Designing a minibinder against a bacterial TrmH family RNA methyltransferase

The surface this binder covered on the TrmH family RNA methyltransferase consisted mostly of loops, with a tyrosine and an isoleucine offering places to pack among several arginines and lysines. All structures and binding effects described here were computed, and none has been tested experimentally.

Target sequence: MEIIVVLDNIRSGFNVGNILRTTEFLGIKKIIALGITPLPPHKEVIKTSLGAENNLEFERRYRLKSLIEELKKEKYKIIAIEQSKNSIPYYKFTKKFKKIALIVGNEIKGINKKHLQLCDYILEVPKKGKIKESLNVGIAFAIVLSHLVFHSKSS

Starting binder, 87 residues: MTKIEKGVDYLLEGANKIIMKHGDPEIMDEYIDVPNEADEDFELYFKLFIKLMKKMKKKFPEDAEETQELIEFAKEMLELAKEENKQ

Predicted structure:
């Protein structure tokens, strides 16, 4: 299984650094950052990635739609992490693909609705609590990535 | 990629370098919104880019020359996009 992590205009260097550390720890190597997403050597990123960046590959891109189209041509299944009308709980997703692109969106804006329509699957972490409207993007990412790595069965 | 699509990426990259230097929240939000608002309409892309970069030029006078060069390139691309829409 090959996974590319796509960071769609994530604002917080803290969130990015935690995502990088989680990604490297789980044996994933490729990060694509869109637009304003901070990457190493950004200080806040490095403070939380704690060296994981040295075992990751980075690419910066500027248009999510064109990226999705390229990845589909390369046979990636496009999976977004988002709460939306068409999302399913992450734990109900059991399919295994050779190539996955996992998209994480902006902390406030999420992933644009038109771009979500281009995704093959939209996975959510279902809310059970009453206090917060949403989960931290880095934590939601860690839950979904771990599920994809460990709970998908190989044929 | 078409010449127009390469021009869009060039402008996005050039504007990104200036925007990330300053970290201005309003400009960052508008930058994120340009691709979303324009979608596949390249004339609208270049019009929105020009509007954003004129605002950037006023807000970041230390980068005004580089920003003006991007504005001039965007105007050339806008004319190219208009010509292609007539064909």
């Amino acid at each position: 299984m090959e996974i590319i992590v796509v960071l769609d205009n994530i604002r917080s260097g803290f969130n990015v650094g935690n995502i990088l550390r989680t990604t490297e720890f789980l044996g994933i190597k490729k990060i694509i950052a869109l637009g304003i997403t901070p990457l190493p050597p950004h200080k806040e990123v490095i403070k939380t990635s704690l060296g994981a960046e040295n075992n990751l590959e980075f690419e910066r891109r500027y248009r999510l739609k064109s990226l999705i189209e390229e990845l589909k041509k390369e046979k990636y299944k496009i999976i977004a992490i988002e709460q939306s009308k068409n999302s399913i709980p992450y734990y109900k997703f059991t399919k295994k693909f050779k190539k996955i692109a996992l998209i994480v969106g902006n902390e406030i804006k999420g992933i644009n609705k038109k771009h979500l329509q281009l995704c093959d699957y939209i996975l959510e972490v279902p809310k059970k609590g009453k206090i917060k409207e949403s989960l931290n993007v880095g934590i939601a990412f860690a839950i979904v990535l771990s599920h994809l790595v460990f709970h998908s069965k190989s044929s | 990629m078409t010449k127009i699509e390469k021009g869009v990426d060039y402008l996005l990259e050039g504007a990104n370098k200036i925007i990330m230097k300053h970290g201005d929240p309003e400009i960052m939000d508008e930058y994120i919104d340009v691709p979303n608002e324009a979608d596949e309409d390249f004339e609208l892309y270049f019009k929105l880019f020009i509007k954003l970069m004129k605002k950037m030029k006023k807000k970041f006078p230390e980068d005004a020359e580089e920003t003006q060069e991007l504005i001039e390139f965007a105007k050339e691309m806008l004319e190219l996009a208009k010509e292609e829409n007539k064909q």

The first trial put valine in place of Ile4, lysine in place of Gly14 and glutamine in place of Met28. Only Met28, on helix 2, had a steady target contact, with Ile36. Predicted affinity was higher, and this variant became the reference, the design on which further substitutions were made. Gln28 kept that packing and hydrogen-bonded to the target's Arg11, a plausible but unisolated source of the gain.

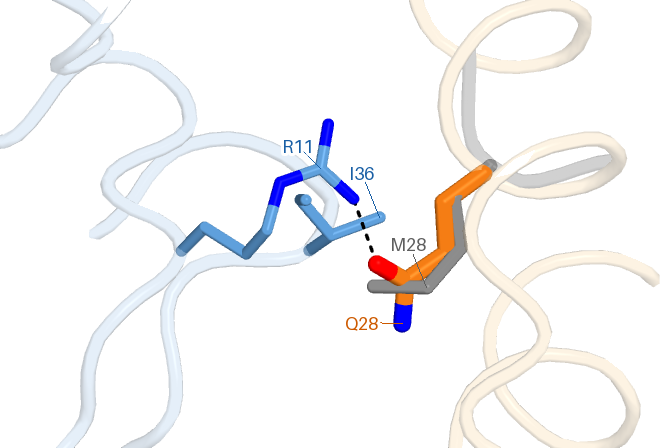
Glutamine in place of Met28 near target Arg11 and Ile36, with the old side chain gray, the new one orange and target residues blue. Dashes in these pictures mark polar contacts in a single prediction; only those that persist from model to model count as bonds in the text.

Next came valine in place of Leu12 and alanine in place of Pro35. Leu12, on helix 1, had rested against target Tyr62 and Arg63, while Pro35 grazed Tyr62. The pair was predicted to impair binding and was dropped. The shorter valine missed Arg63 and alanine made no lasting contact, suggesting a loss of useful packing.

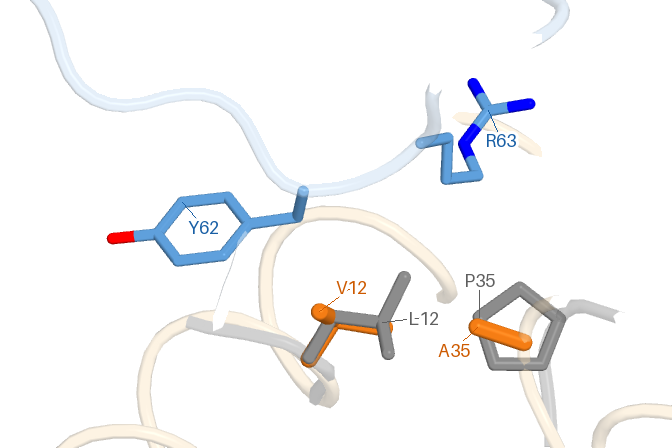
Valine in place of Leu12 and alanine in place of Pro35, beside target Tyr62 and Arg63.

The binder's loop residue Glu40 formed a salt bridge with target Lys65, and Tyr45 on helix 3 brushed Arg63. With alanine in place of Glu40 and glutamate in place of Tyr45, predicted affinity was lower. New bridges from Glu45 to target Arg63 and Asp39 to target Lys114 apparently did not repay what was removed.

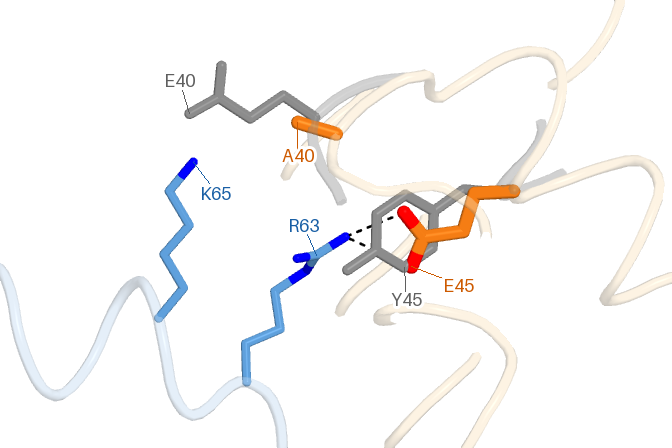
Alanine in place of Glu40 and glutamate in place of Tyr45, with target Arg63 and Lys65.

The fourth trial combined glutamine in place of Glu13, which lay against target Tyr62, with lysine in place of Glu40, the partner of Lys65. Predicted affinity fell. Gln13 preserved the packing, but Lys40 set a positive charge beside Lys65, probably turning attraction into repulsion.

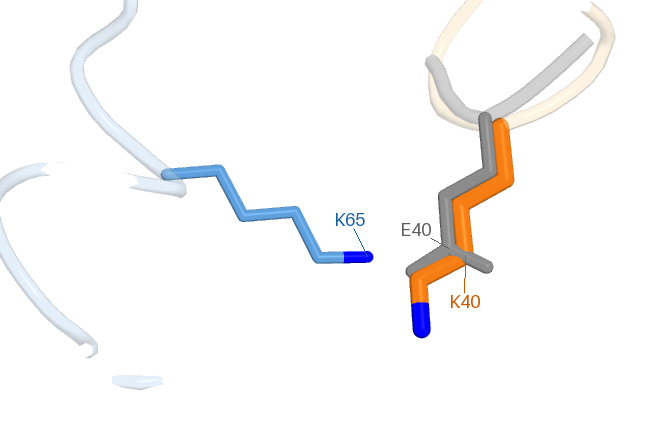
Lysine in place of Glu40, next to target Lys65.

Alanine in place of Ile32, which packed against target Asn9 and Ile36, was tried with threonine in place of Glu40 and leucine in place of Tyr45. These were predicted to impair binding. Ala32 no longer reached Ile36, Thr40 could not form a salt bridge, and Gln28 lost its hydrogen bond, so several losses may have contributed.

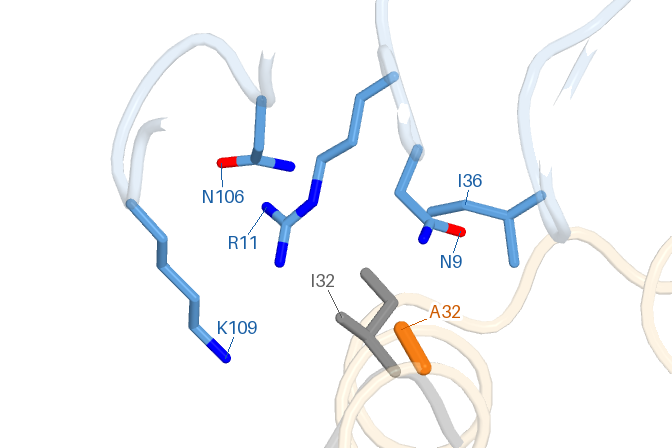
Alanine in place of Ile32, among target Asn9, Arg11, Ile36, Asn106 and Lys109.

The sixth trial used threonine in place of Asp9, serine in place of Glu13 and valine in place of Tyr31. On the target, Asp9 had paired with Arg63, Glu13 had touched Tyr62, and Tyr31 had covered Gly35 and Ile36. Predicted affinity was much lower. Arg63 lost both that salt bridge and its contact with binder Leu12, and Val31 scarcely reached Ile36. Removing a charge and a broad ring together likely undermined both patches.

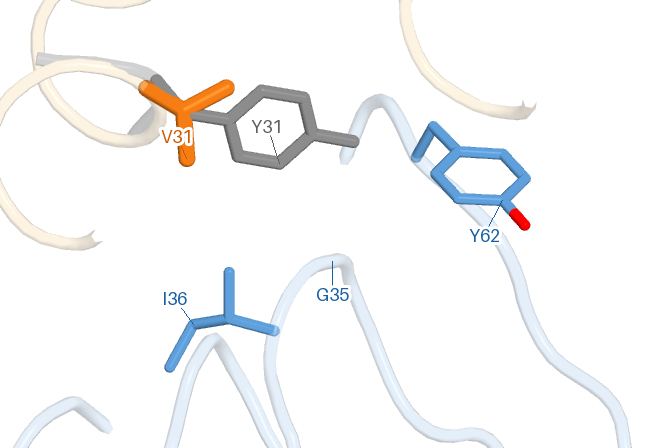
Valine in place of Tyr31, with target Gly35, Ile36 and Tyr62.

Tyrosine in place of Leu12 and valine in place of Ile32 enlarged the side chain facing target Tyr62 and Arg63 and trimmed the one facing Asn9 and Ile36. The result was lower predicted affinity. Both kept their partners, but binder Asn16 and Gln28 lost their hydrogen bonds and Glu40 switched from target Lys65 to Arg63. The altered sizes may have shifted how the helices sat.

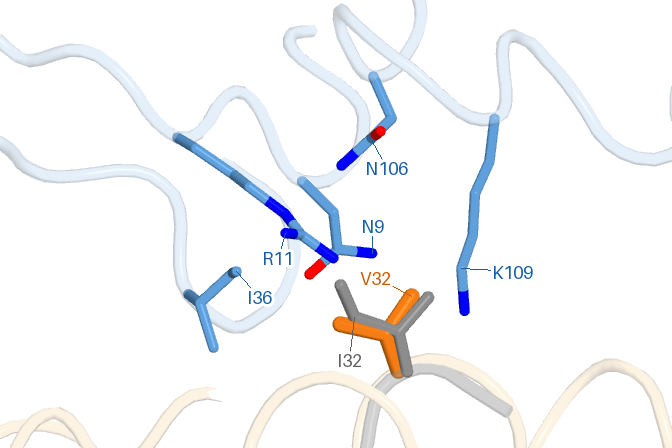
Valine in place of Ile32, surrounded by target Asn9, Arg11, Ile36, Asn106 and Lys109.

The eighth trial put glutamine in place of Glu5, aspartate in place of Glu13 and phenylalanine in place of Asp39. The originals had, respectively, skimmed target Arg63, leaned on Tyr62 and formed a salt bridge with Lys65. Predicted affinity dropped sharply. The binder could not be placed reliably, so no contacts explain why.

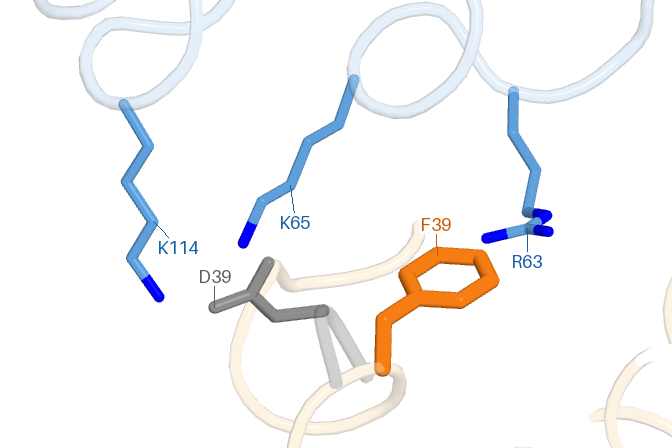
Phenylalanine in place of Asp39, overlaid on the reference pose near target Arg63, Lys65 and Lys114.

Valine in place of Glu13, phenylalanine in place of Asn36 and lysine in place of Asp39 changed residues touching target Tyr62, Asn112 and Lys65, respectively. This was predicted to impair binding severely. Phe36 spread over target Lys109, Ile111 and Asn112, and Lys39 lay against Lys114, but both salt bridges to Lys65 vanished. Extra packing probably could not offset a charge reversal among lysines.

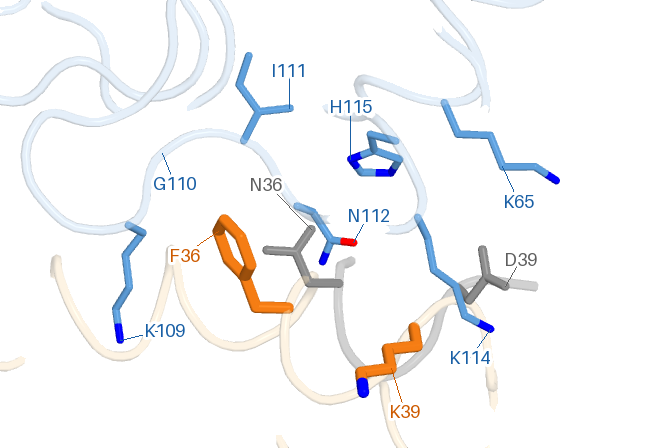
Phenylalanine in place of Asn36 and lysine in place of Asp39, near target Lys65, Lys109, Ile111, Asn112 and Lys114.

On helix 1, the tenth trial introduced glutamine in place of Asp9, isoleucine in place of Leu12 and leucine in place of Met20. The first two had engaged target Arg63, and Met20 had packed against Ile36. Predicted affinity was far lower. Neither Gln9 nor Ile12 held Arg63, and Leu20 only grazed Ile36, suggesting that shape mattered along with charge.

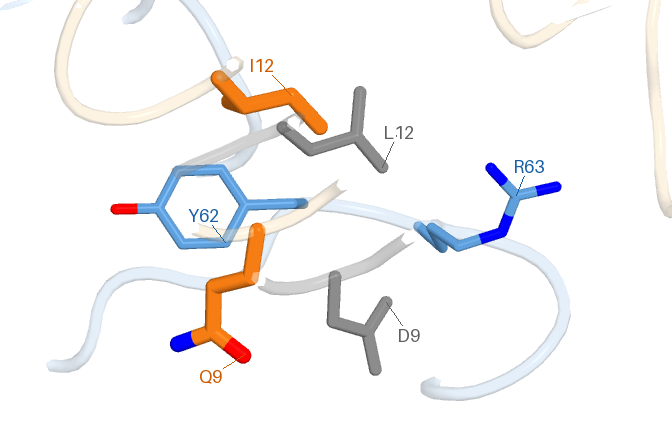
Isoleucine in place of Leu12 and glutamine in place of Asp9, facing target Tyr62 and Arg63.

Asn16, also on helix 1, hydrogen-bonded to the backbone of target Gly35 and touched Tyr62. Threonine in place of Asn16, together with leucine in place of Asp39, was predicted to impair binding greatly. Thr16 packed against target Ile36 and Tyr62, and Leu39 against Lys65, Lys114 and His115, but these contacts seemed poor replacements for a hydrogen bond and a salt bridge.

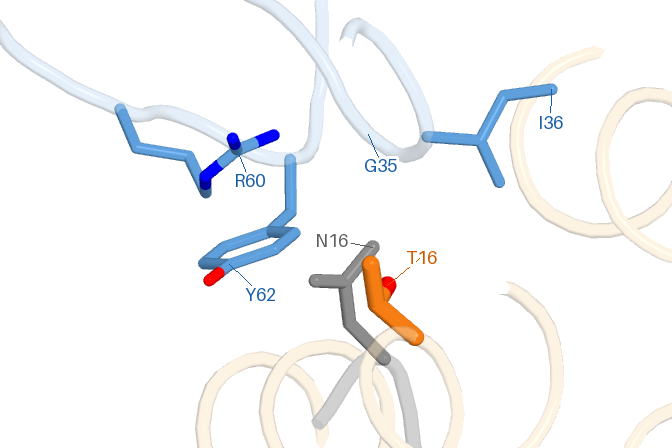
Threonine in place of Asn16, near target Gly35, Ile36, Arg60 and Tyr62.

The twelfth trial paired asparagine in place of Asp39, which bridged to target Lys65, with phenylalanine in place of Tyr45, which brushed Arg63. Predicted affinity was higher, and both substitutions entered the reference. Asn39 lightly touched target Lys65, Lys114 and His115, while Phe45 had no steady partner. The benefit may have been indirect: binder Glu40 moved its bridge to Arg63 and escaped the like charge of target Glu69, and Asn36 gained contact with His115.

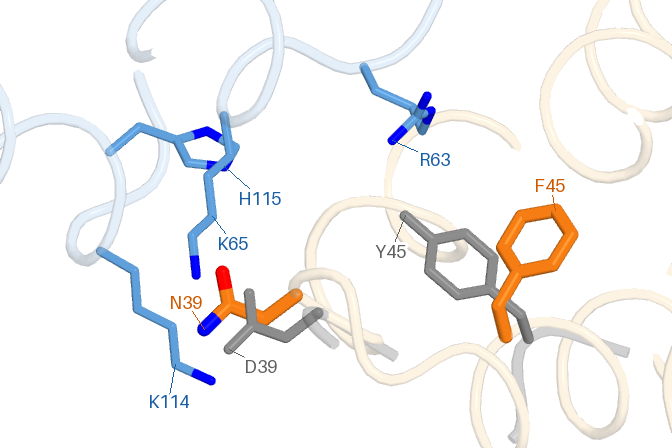
Asparagine in place of Asp39 and phenylalanine in place of Tyr45, with target Arg63, Lys65, Lys114 and His115.

Aspartate in place of the loosely engaged Asn39 was then combined with valine in place of Ile19 and valine in place of Thr67, two positions without steady target contacts. Predicted affinity was essentially unchanged, and the reference stood. Val19 grazed target Ile36, and Asp39 and Glu40 bridged to Lys65 again, but Glu40 left Arg63 and approached Glu69, perhaps cancelling any gain.

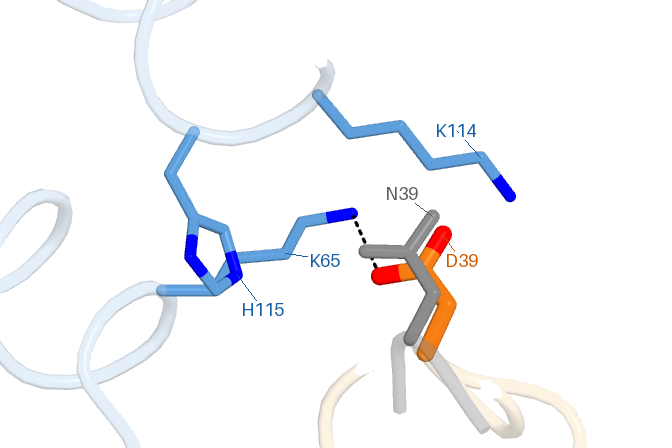
Aspartate in place of Asn39, beside target Lys65, Lys114 and His115.

The fourteenth trial put aspartate in place of Asn16, arginine in place of Gln28 and alanine in place of Asn36. On the target, Asn16 had bonded to Gly35, Gln28 had touched Ile36, and Asn36 had met Asn112 and His115. Much lower predicted affinity followed. No dependable binding arrangement emerged, so repulsion between Arg28 and target Arg11 is only a guess at a cause.

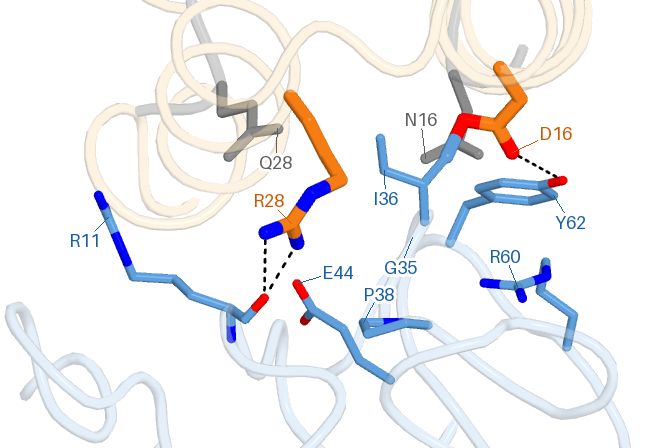
Aspartate in place of Asn16 and arginine in place of Gln28, near target Arg11, Gly35, Ile36 and Tyr62.

Another trial joined aspartate in place of Asn39, at the fringe of the target's lysines, to arginine in place of Leu48, a helix 3 residue with no steady target partner. Predicted affinity stayed about level, and neither was kept. Arg48 made no lasting contact, and Asp39's bridge to target Lys65 may again have been offset by Glu40 leaving Arg63 for Lys65 and nearby Glu69.

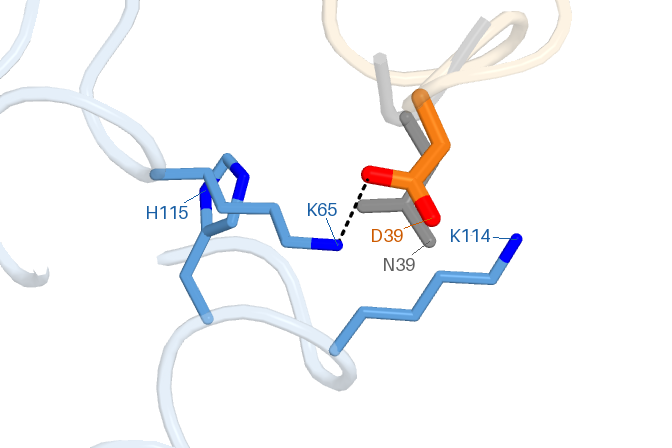
Aspartate in place of Asn39, facing target Lys65, Lys114 and His115.

The sixteenth trial used alanine in place of Val8, which skimmed target Arg63, valine in place of the noncontacting Ile19, and aspartate in place of the lightly engaged Asn39. The combination was predicted to improve binding and was kept. Ala8 lost its contact and Val19 grazed target Ile36. Asp39 now bridged to Lys114 and hydrogen-bonded to His115, while binder Asn36 and Glu37 gained backbone hydrogen bonds with Lys114. This network probably outweighed Glu40's return toward target Glu69. The other two substitutions had been neutral alongside Val67, so Ala8 may have let the binder settle differently, though it was never tested alone.

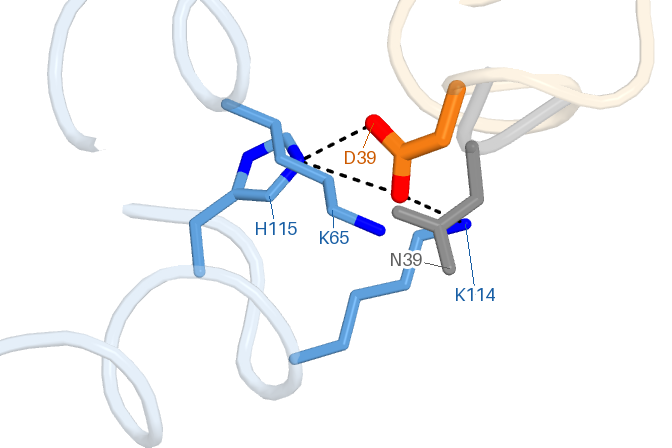
Aspartate in place of Asn39, shown with target Lys65, Lys114 and His115.

That design was the best overall, with a confidently modeled interface and far higher predicted affinity than the start. It carried Val4, Ala8, Lys14, Val19, Gln28 and Phe45, with Asp39 restored.

Final binder: MTKVEKGADYLLEKANKIVMKHGDPEIQDEYIDVPNEADEDFELFFKLFIKLMKKMKKKFPEDAEETQELIEFAKEMLELAKEENKQ

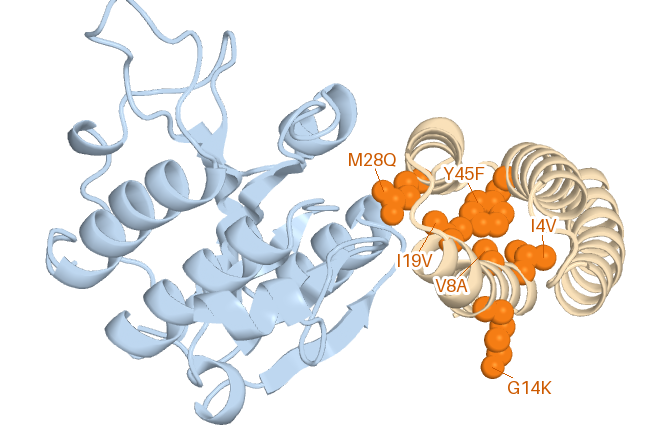
The final complex, with the target pale blue, the binder pale orange and side chains that differ from the start as orange spheres.

The predictions favored an interface carried by the binder's first two helices and the following loop, though grouped substitutions left individual roles inferred. Helix 1 did best with an acid at 9 for target Arg63, leucine at 12 across Tyr62 and Arg63, asparagine at 16 for the Gly35 backbone, and methionine at 20 for Ile36. On helix 2, the favored design had glutamine at 28 for target Arg11, bulky side chains at 31 and 32 around Ile36, and acids at 29 and 33, never varied, for Arg11 and Lys109. Position 39 suited aspartate or asparagine, and 40 glutamate. The predictions disfavored combinations that shortened the packing residues, removed Asp9 or Asn16, put a large hydrophobic group at 39, or brought lysine at 39 or 40 against the target's own lysines.